The target is a MarR-family transcriptional regulator from Streptomyces: MAVRPAVSLGDFSTLFALAGRSTRLRSERLLNDFGLHVGQQFFMRCLWEQDGSTVGDLARRVKVEAPTATQAVKRMEAAGMVRRTPDEQDARRSRVWLTPLGRRTWPLVTAALAELERDLLAPFTQPEREQFMSLLLRLYETSLPADGPGADGTGTGPDATGGSRAD

The starting design is a 72-residue minibinder: SLTYEDARKLVGFMVKNLDRISAKTFLAPAKELTDNMKDNPDGRKLLAGLAEKAKEKNIDVYEEFTGYMKSN

In silico complex, binder last:
Amino acid sequence: MAVRPAVSLGDFSTLFALAGRSTRLRSERLLNDFGLHVGQQFFMRCLWEQDGSTVGDLARRVKVEAPTATQAVKRMEAAGMVRRTPDEQDARRSRVWLTPLGRRTWPLVTAALAELERDLLAPFTQPEREQFMSLLLRLYETSLPADGPGADGTGTGPDATGGSRAD
Amino acid sequence: SLTYEDARKLVGFMVKNLDRISAKTFLAPAKELTDNMKDNPDGRKLLAGLAEKAKEKNIDVYEEFTGYMKSN
Repeated sequence: MAVRPAVSLGDFSTLFALAGRSTRLRSERLLNDFGLHVGQQFFMRCLWEQDGSTVGDLARRVKVEAPTATQAVKRMEAAGMVRRTPDEQDARRSRVWLTPLGRRTWPLVTAALAELERDLLAPFTQPEREQFMSLLLRLYETSLPADGPGADGTGTGPDATGGSRAD
Repeated sequence: SLTYEDARKLVGFMVKNLDRISAKTFLAPAKELTDNMKDNPDGRKLLAGLAEKAKEKNIDVYEEFTGYMKSN
């Protein structure tokens, strides 16, 4: 039984940071088993849903800056998960594709991440999980810059629109 | 199709995660490995090693995987 650090949990920002770091560390260890780094799972998911996206399209879909997407793609390519081809309509752009290795690795990754999520959320009842997700989403939306992704709530929130979100 | 080097990587990922991944999730990549590697002697060694690790760590995976290999 792990000892809880009762003394260090005095406020929201400390507790949020600790929970975020510990859960991210768990995800990182899991992803490293598949030759991935934290953050790359979002790019893999985008390519799984729509292969052949440009690096710019991936940056927009993952909601990161273009240099961040470029570096993630380079690292995934070095790991053998994706490959790049020049865009036939505009040679200045590269299109990114899952390799056979990437395409067969991703379902293993998603199953492992789903198991981790079940383990992390196991102490909560179903109503608690629903409330937590709702409150966490509200916190995320409130914390965004006024001119950033999803700040105005129009078409830039999770899954594009509030009315088309599926679960 | 998978190269031998990619098959080695995929087998490595599967072995590291045998105890946390269901047989259903495991089976699709395992079937592809079998189909791609069955005519390669080094590939057959990879498949045998994967089956041996599955026997140790996840008997459901072992039974499904070896059943598929016997049929193909």

The site is mostly helical. The binder's first helix lies against target Leu101, Thr105 and Phe34, the following loop reaches target Asp33 and Leu108, and the second helix runs past target Ala111, Leu108 and Arg104. All structures and binding outcomes here are computational estimates, and none has been measured. Each mutant is made from, and compared with, the best design so far, the incumbent.

With Arg20Val and Ile21Val, the binder's predicted grip on the target loosens. In the incumbent's loop, Arg20 forms a salt bridge with target Asp33 and Ile21 rests on target Leu108. Valine removes the charge of one and shortens the other, and either could matter, but the mutant has no reliable pose to inspect.

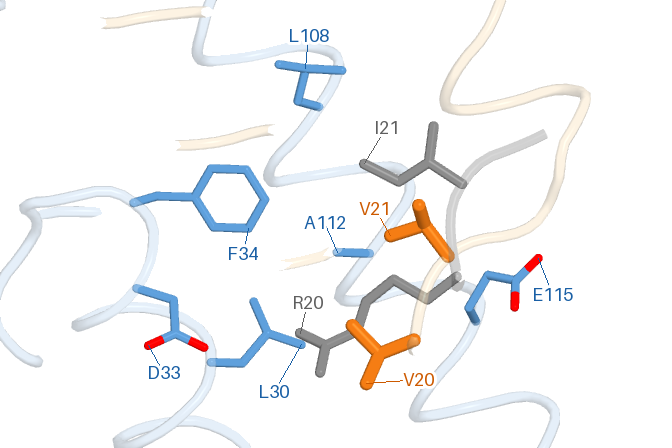
Arg20Val and Ile21Val near target Asp33, Phe34 and Leu108, with old side chains gray, new ones orange and target residues blue. Each close-up shows one of several predicted models, with close polar atoms joined by dashes; the text counts only contacts that most of the models share.

Think of Asp6Tyr with Pro29Tyr as a large downgrade to predicted binding. Binder Asp6, in the first helix, touches target Leu101, while Pro29, in the second, sits on target Leu108. These spots may lack room for aromatic rings, though the new contacts are too uncertain to blame either edit.

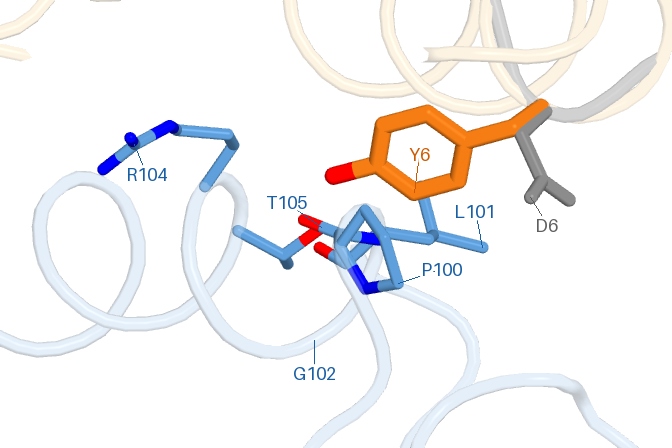
Asp6Tyr, overlaid on the earlier pose, beside target Pro100, Leu101 and Arg104.

The mutant carrying Arg20Trp and Glu32Tyr is expected to associate far less readily than the incumbent. Binder Arg20 pairs with target Asp33, and Glu32, in the second helix, with target Arg104. No dependable pose emerges, but neutral aromatics cannot preserve either salt bridge.

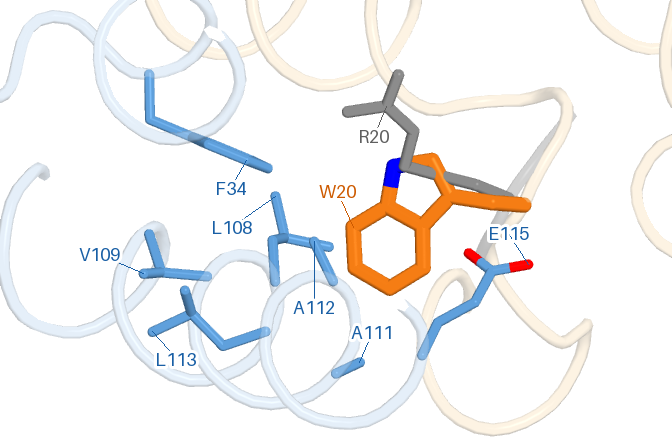
Arg20Trp, overlaid on the earlier pose, near target Phe34, Ala112 and Glu115.

Modelling suggests that, with Ser1Phe and Thr25Leu, the binder loses affinity. Its first residue only grazes target Pro100, whether serine or phenylalanine. In the second helix, Thr25 lies against target Leu108 and Ala111, whereas Leu25 keeps only Ala111. That lost contact is a plausible cause, although the edits are not separated.

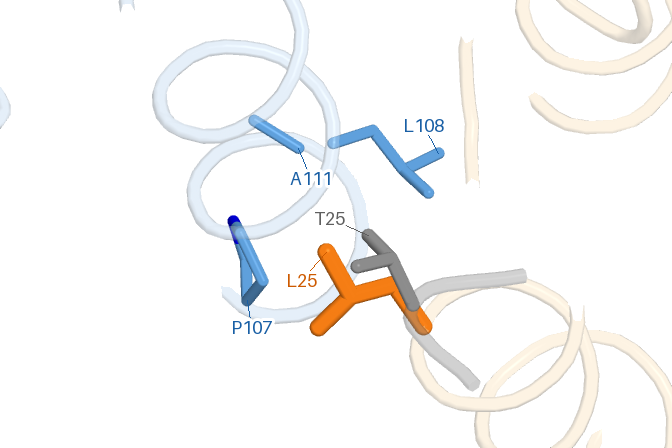
Thr25Leu beside target Pro107, Leu108 and Ala111.

With Pro29Val alone, affinity is predicted to fall steeply. Binder Pro29 rests on target Leu108, and the valine mutant cannot be placed with any certainty. Both side chains are small and nonpolar, so the contacts do not explain the loss.

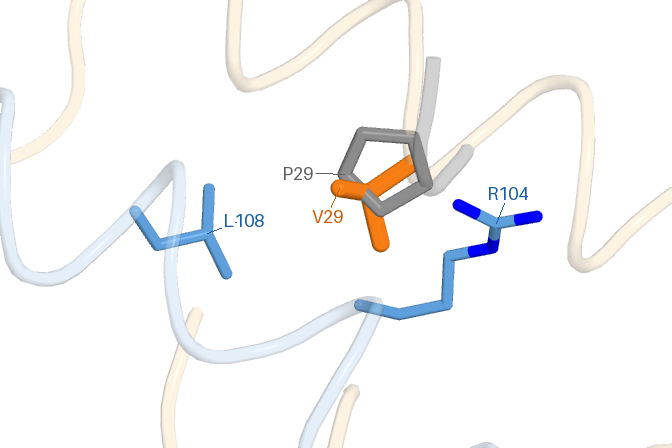
Pro29Val, overlaid on the earlier pose, with target Arg104 and Leu108.

The computed grip of the Arg20Lys and Glu32Ser mutant loosens greatly, leaving its pose unsettled. Lysine keeps the positive charge that faces target Asp33, though with different reach and geometry. Serine has neither the charge nor the length that Glu32 brings to target Arg104, making it the likelier, but unproven, cause.

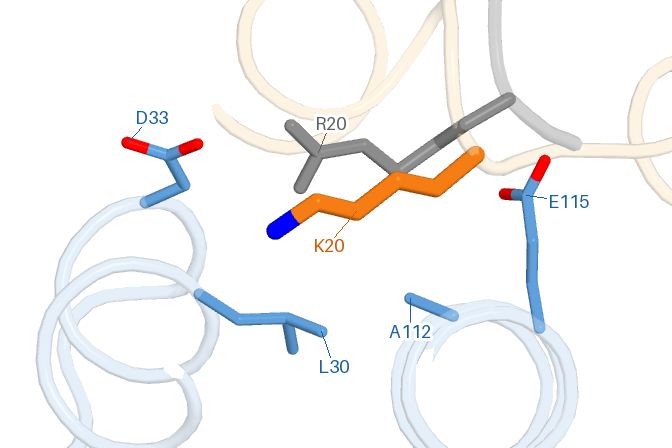
Arg20Lys, overlaid on the earlier pose, near target Leu30, Asp33 and Glu115.

Arg20Asn with Glu32Tyr amounts to a severe downgrade in modelled binding. Neutral side chains again replace the binder's partners for target Asp33 and Arg104, and again no trustworthy pose results. The pattern suggests that at least one of these charge pairs matters, without telling us which.

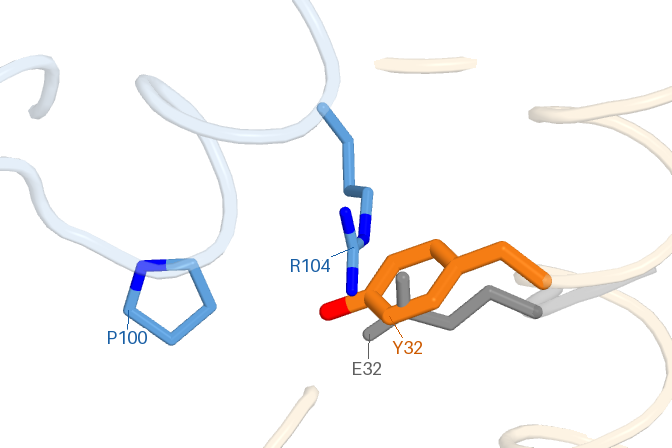
Glu32Tyr, overlaid on the earlier pose, with target Pro100 and Arg104.

The Phe13Trp mutant is predicted to associate much less readily than the incumbent. From the first helix, Phe13 nestles among target Phe34, Gly35, Met81 and Thr105. Tryptophan's placement is uncertain, but since it is also aromatic, I suspect that its larger ring does not fit this patch.

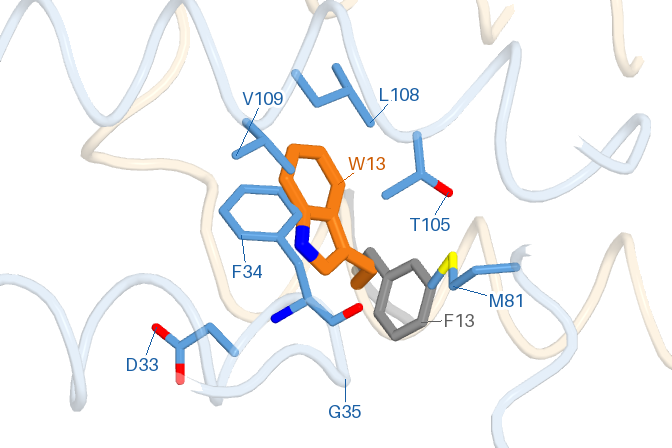
Phe13Trp, overlaid on the earlier pose, among target Phe34, Gly35, Met81 and Thr105.

Upon Pro29Val and Asn36Asp together, the binder gains affinity in the model. Val29 rests on target Leu108 as proline did, and binder Leu2 picks up target Leu101. Further along the second helix, Asn36 had no lasting contact, whereas Asp36 forms a salt bridge with target Arg104. Because Pro29Val alone fares so badly, the rescue belongs to Asn36Asp, presumably through that charge pair. Both edits carry forward in the new incumbent.

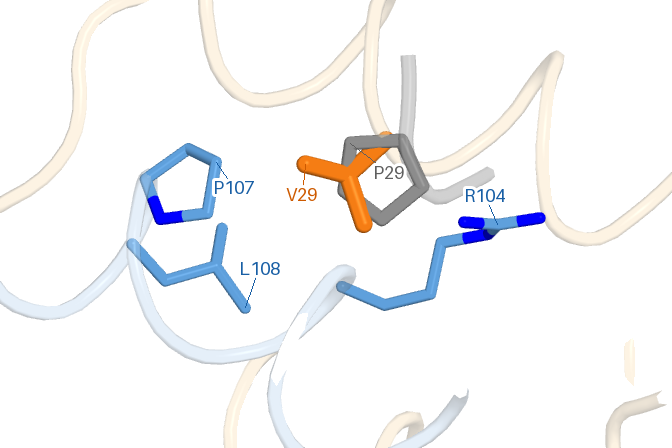
Pro29Val beside target Arg104, Pro107 and Leu108.

With Ser1Leu and Leu10Gln, affinity is expected to drop sharply. Binder Ser1 hardly reaches target Pro100, but Leu10, in the first helix, leans on target Arg104. A polar amide may be a poor substitute for that nonpolar packing, though without a credible pose or separate edits this remains a guess.

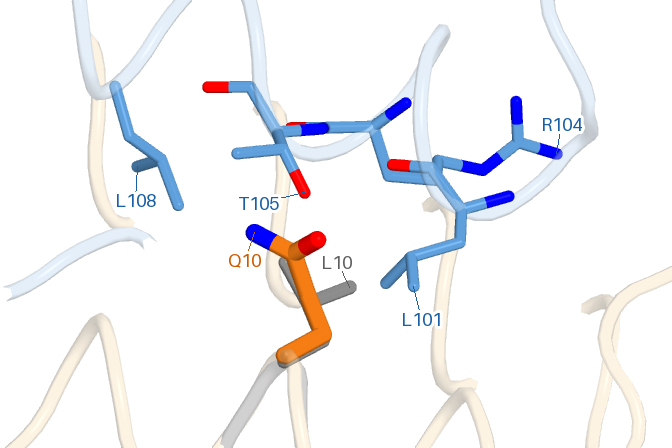
Leu10Gln, overlaid on the earlier pose, near target Leu101, Arg104 and Leu108.

The modelled grip of the Ile21Lys mutant slackens drastically. In the incumbent, this loop isoleucine covers target Leu108 and Ala111. The mutant finds no convincing pose, plausibly because lysine brings a charge to a nonpolar surface, where shedding its water would be costly.

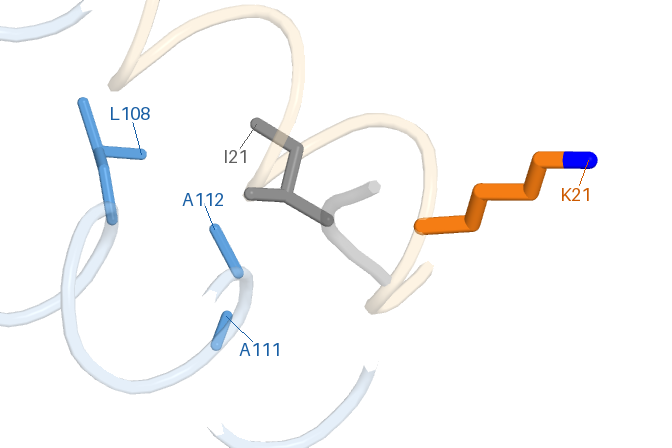
Ile21Lys, overlaid on the earlier pose, with target Leu108, Ala111 and Ala112.

Think of Asn17Val as a large upgrade to predicted binding. This first-helix position touches target Phe34 before and after, so the difference probably lies in the kind of contact: a hydrophobic side chain now meets the ring in place of a polar amide. The gain comes even though binder Arg20 lets go of target Ala112, and Ile21 and Thr25 of target Leu108. This mutant becomes the incumbent.

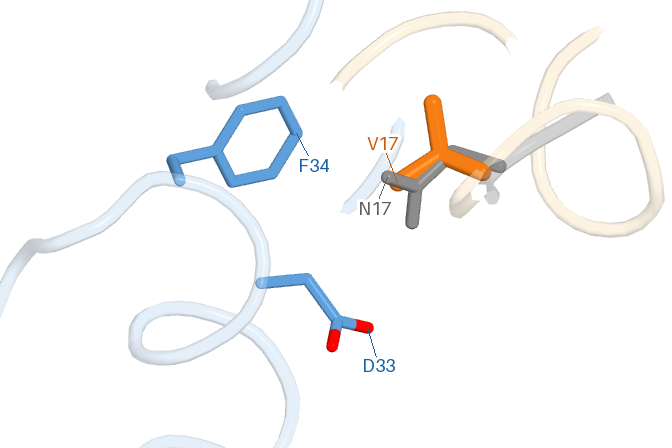
Asn17Val beside target Asp33 and Phe34.

The mutant with Val17Asn and Asp36Glu is computed to associate far less readily than the incumbent. Asn17 still touches target Phe34, and Glu36 keeps the salt bridge to target Arg104. In the loop, Arg20 gains target Leu30 and Ala112, while Ile21 trades target Ala111 for Leu108. Undoing the valine probably accounts for much of the loss, leaving the effect of the longer acid unknown.

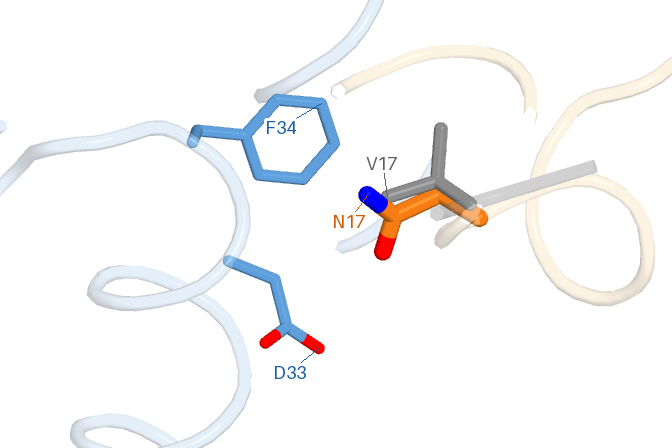
Val17Asn beside target Asp33 and Phe34.

Modelling suggests that, upon Glu32Ser and Asp36Leu, the binder loses a great deal of affinity. Both positions still reach target Arg104, Ser32 through a hydrogen bond and Leu36 through packing. Their salt bridges are gone, however, and neutral contact with this arginine seems a poor replacement for opposite charge.

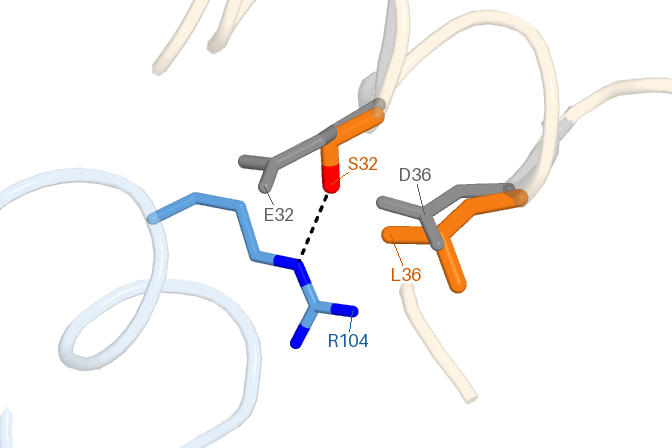
Glu32Ser and Asp36Leu around target Arg104.

Given Ser1Arg and Phe13Gln, predicted affinity decreases greatly. Arg1, like serine, merely brushes target Pro100. Gln13 stays against target Phe34 and hydrogen-bonds to its backbone and to target Thr105, but loses the ring's packing against Met81 and Thr105. Binder Thr25 also regains target Leu108. The likeliest reading is that these additions cannot make up for a well-fitted phenyl ring.

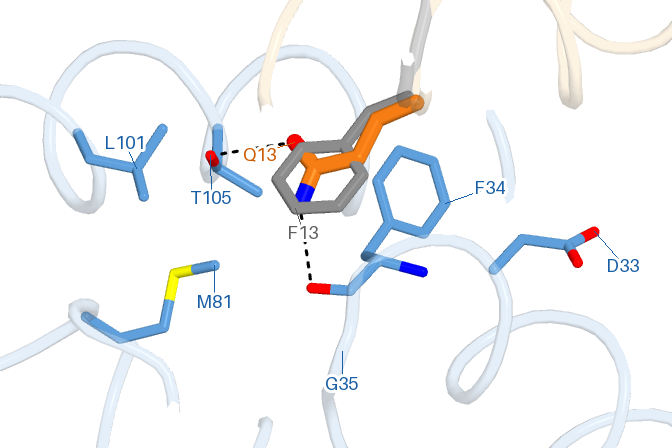
Phe13Gln among target Phe34, Met81 and Thr105.

With Val29Trp and Glu32Trp, the predicted grip becomes far looser. Trp29 spreads from target Leu108 onto Ala111 and Ala112, while Trp32 lies against target Arg104 without a salt bridge. Elsewhere, binder Leu10 gains target Leu108 and Ser22 makes a backbone hydrogen bond to target Glu115, but Ile21 and Thr25 leave target Ala111. The lost charge, the displaced neighbours or both may outweigh the new contacts.

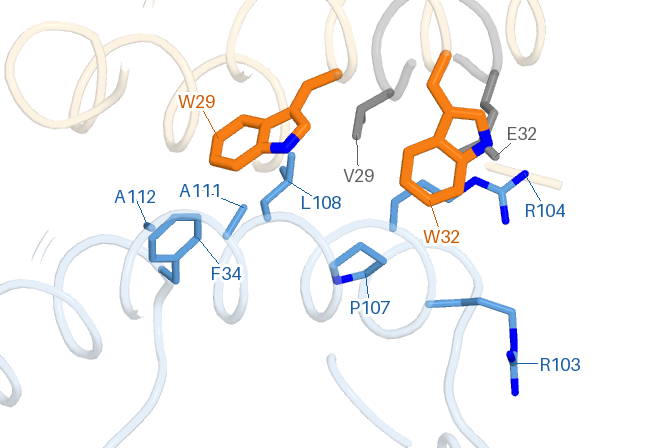
Val29Trp and Glu32Trp near target Arg104, Leu108, Ala111 and Ala112.

Think of Leu10Val with Ser22Asp as an upgrade to computed binding. The smaller Val10 still leans on target Arg104, and in the loop Asp22 just skims target Ala111, where serine made no steady contact. Binder Thr25 gains target Pro107 and Leu108, binder Leu33 reaches target Arg104, and Leu2 loses target Leu101. The second helix may be settling closer, though neither edit can be credited alone. Both are kept.

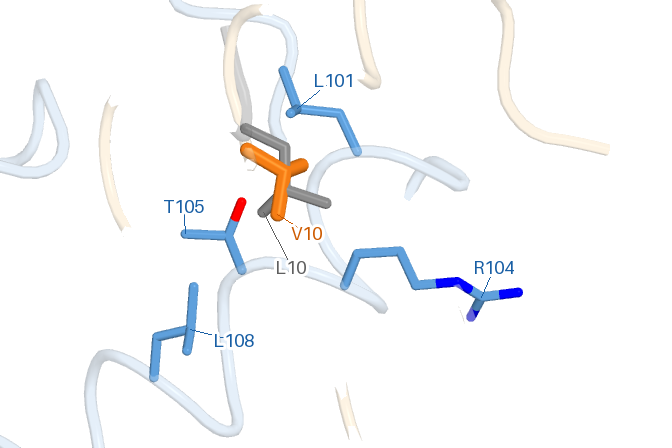
Leu10Val among target Leu101, Arg104, Thr105 and Leu108.

That mutant is the best overall, predicted to bind far better than the start, and it carries Leu10Val, Asn17Val, Ser22Asp, Pro29Val and Asn36Asp: SLTYEDARKVVGFMVKVLDRIDAKTFLAVAKELTDDMKDNPDGRKLLAGLAEKAKEKNIDVYEEFTGYMKSN

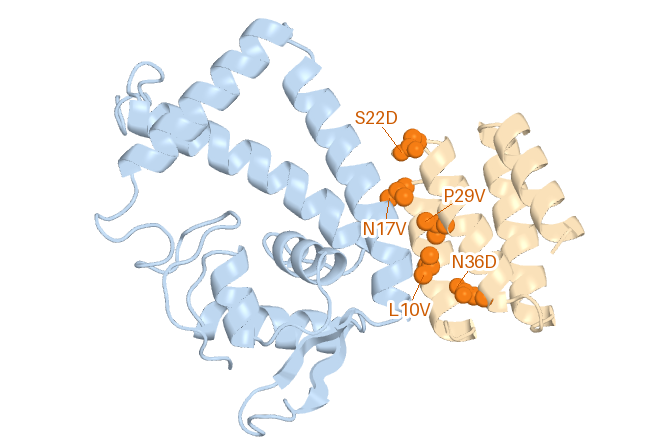
The final complex, with the target pale blue, the binder pale orange and side chains that differ from the start as orange spheres.

The predictions favor a closely fitted hydrophobic centre with complementary charges at its edges. Around target Phe34, they prefer phenylalanine at binder position 13, where it also reaches target Met81 and Thr105, and a compact nonpolar valine at 17. The target surface from Pro107 to Ala112 is covered by binder Met14, Ile21, Thr25 and Val29, all moderate in size and largely nonpolar, although valine is never shown to beat proline at 29.

At the edges, the predictions favor acids at binder positions 32 and 36 facing target Arg104, with Val10 and Leu33 packed against it, and they favor keeping Arg20 opposite target Asp33, though that position never changes alone. They argue against neutralizing these charges, putting lysine at 21, placing polar amides against target Phe34 or enlarging the ring at 13. Bulky aromatics elsewhere along the interface also appear only in mutants predicted to bind less well.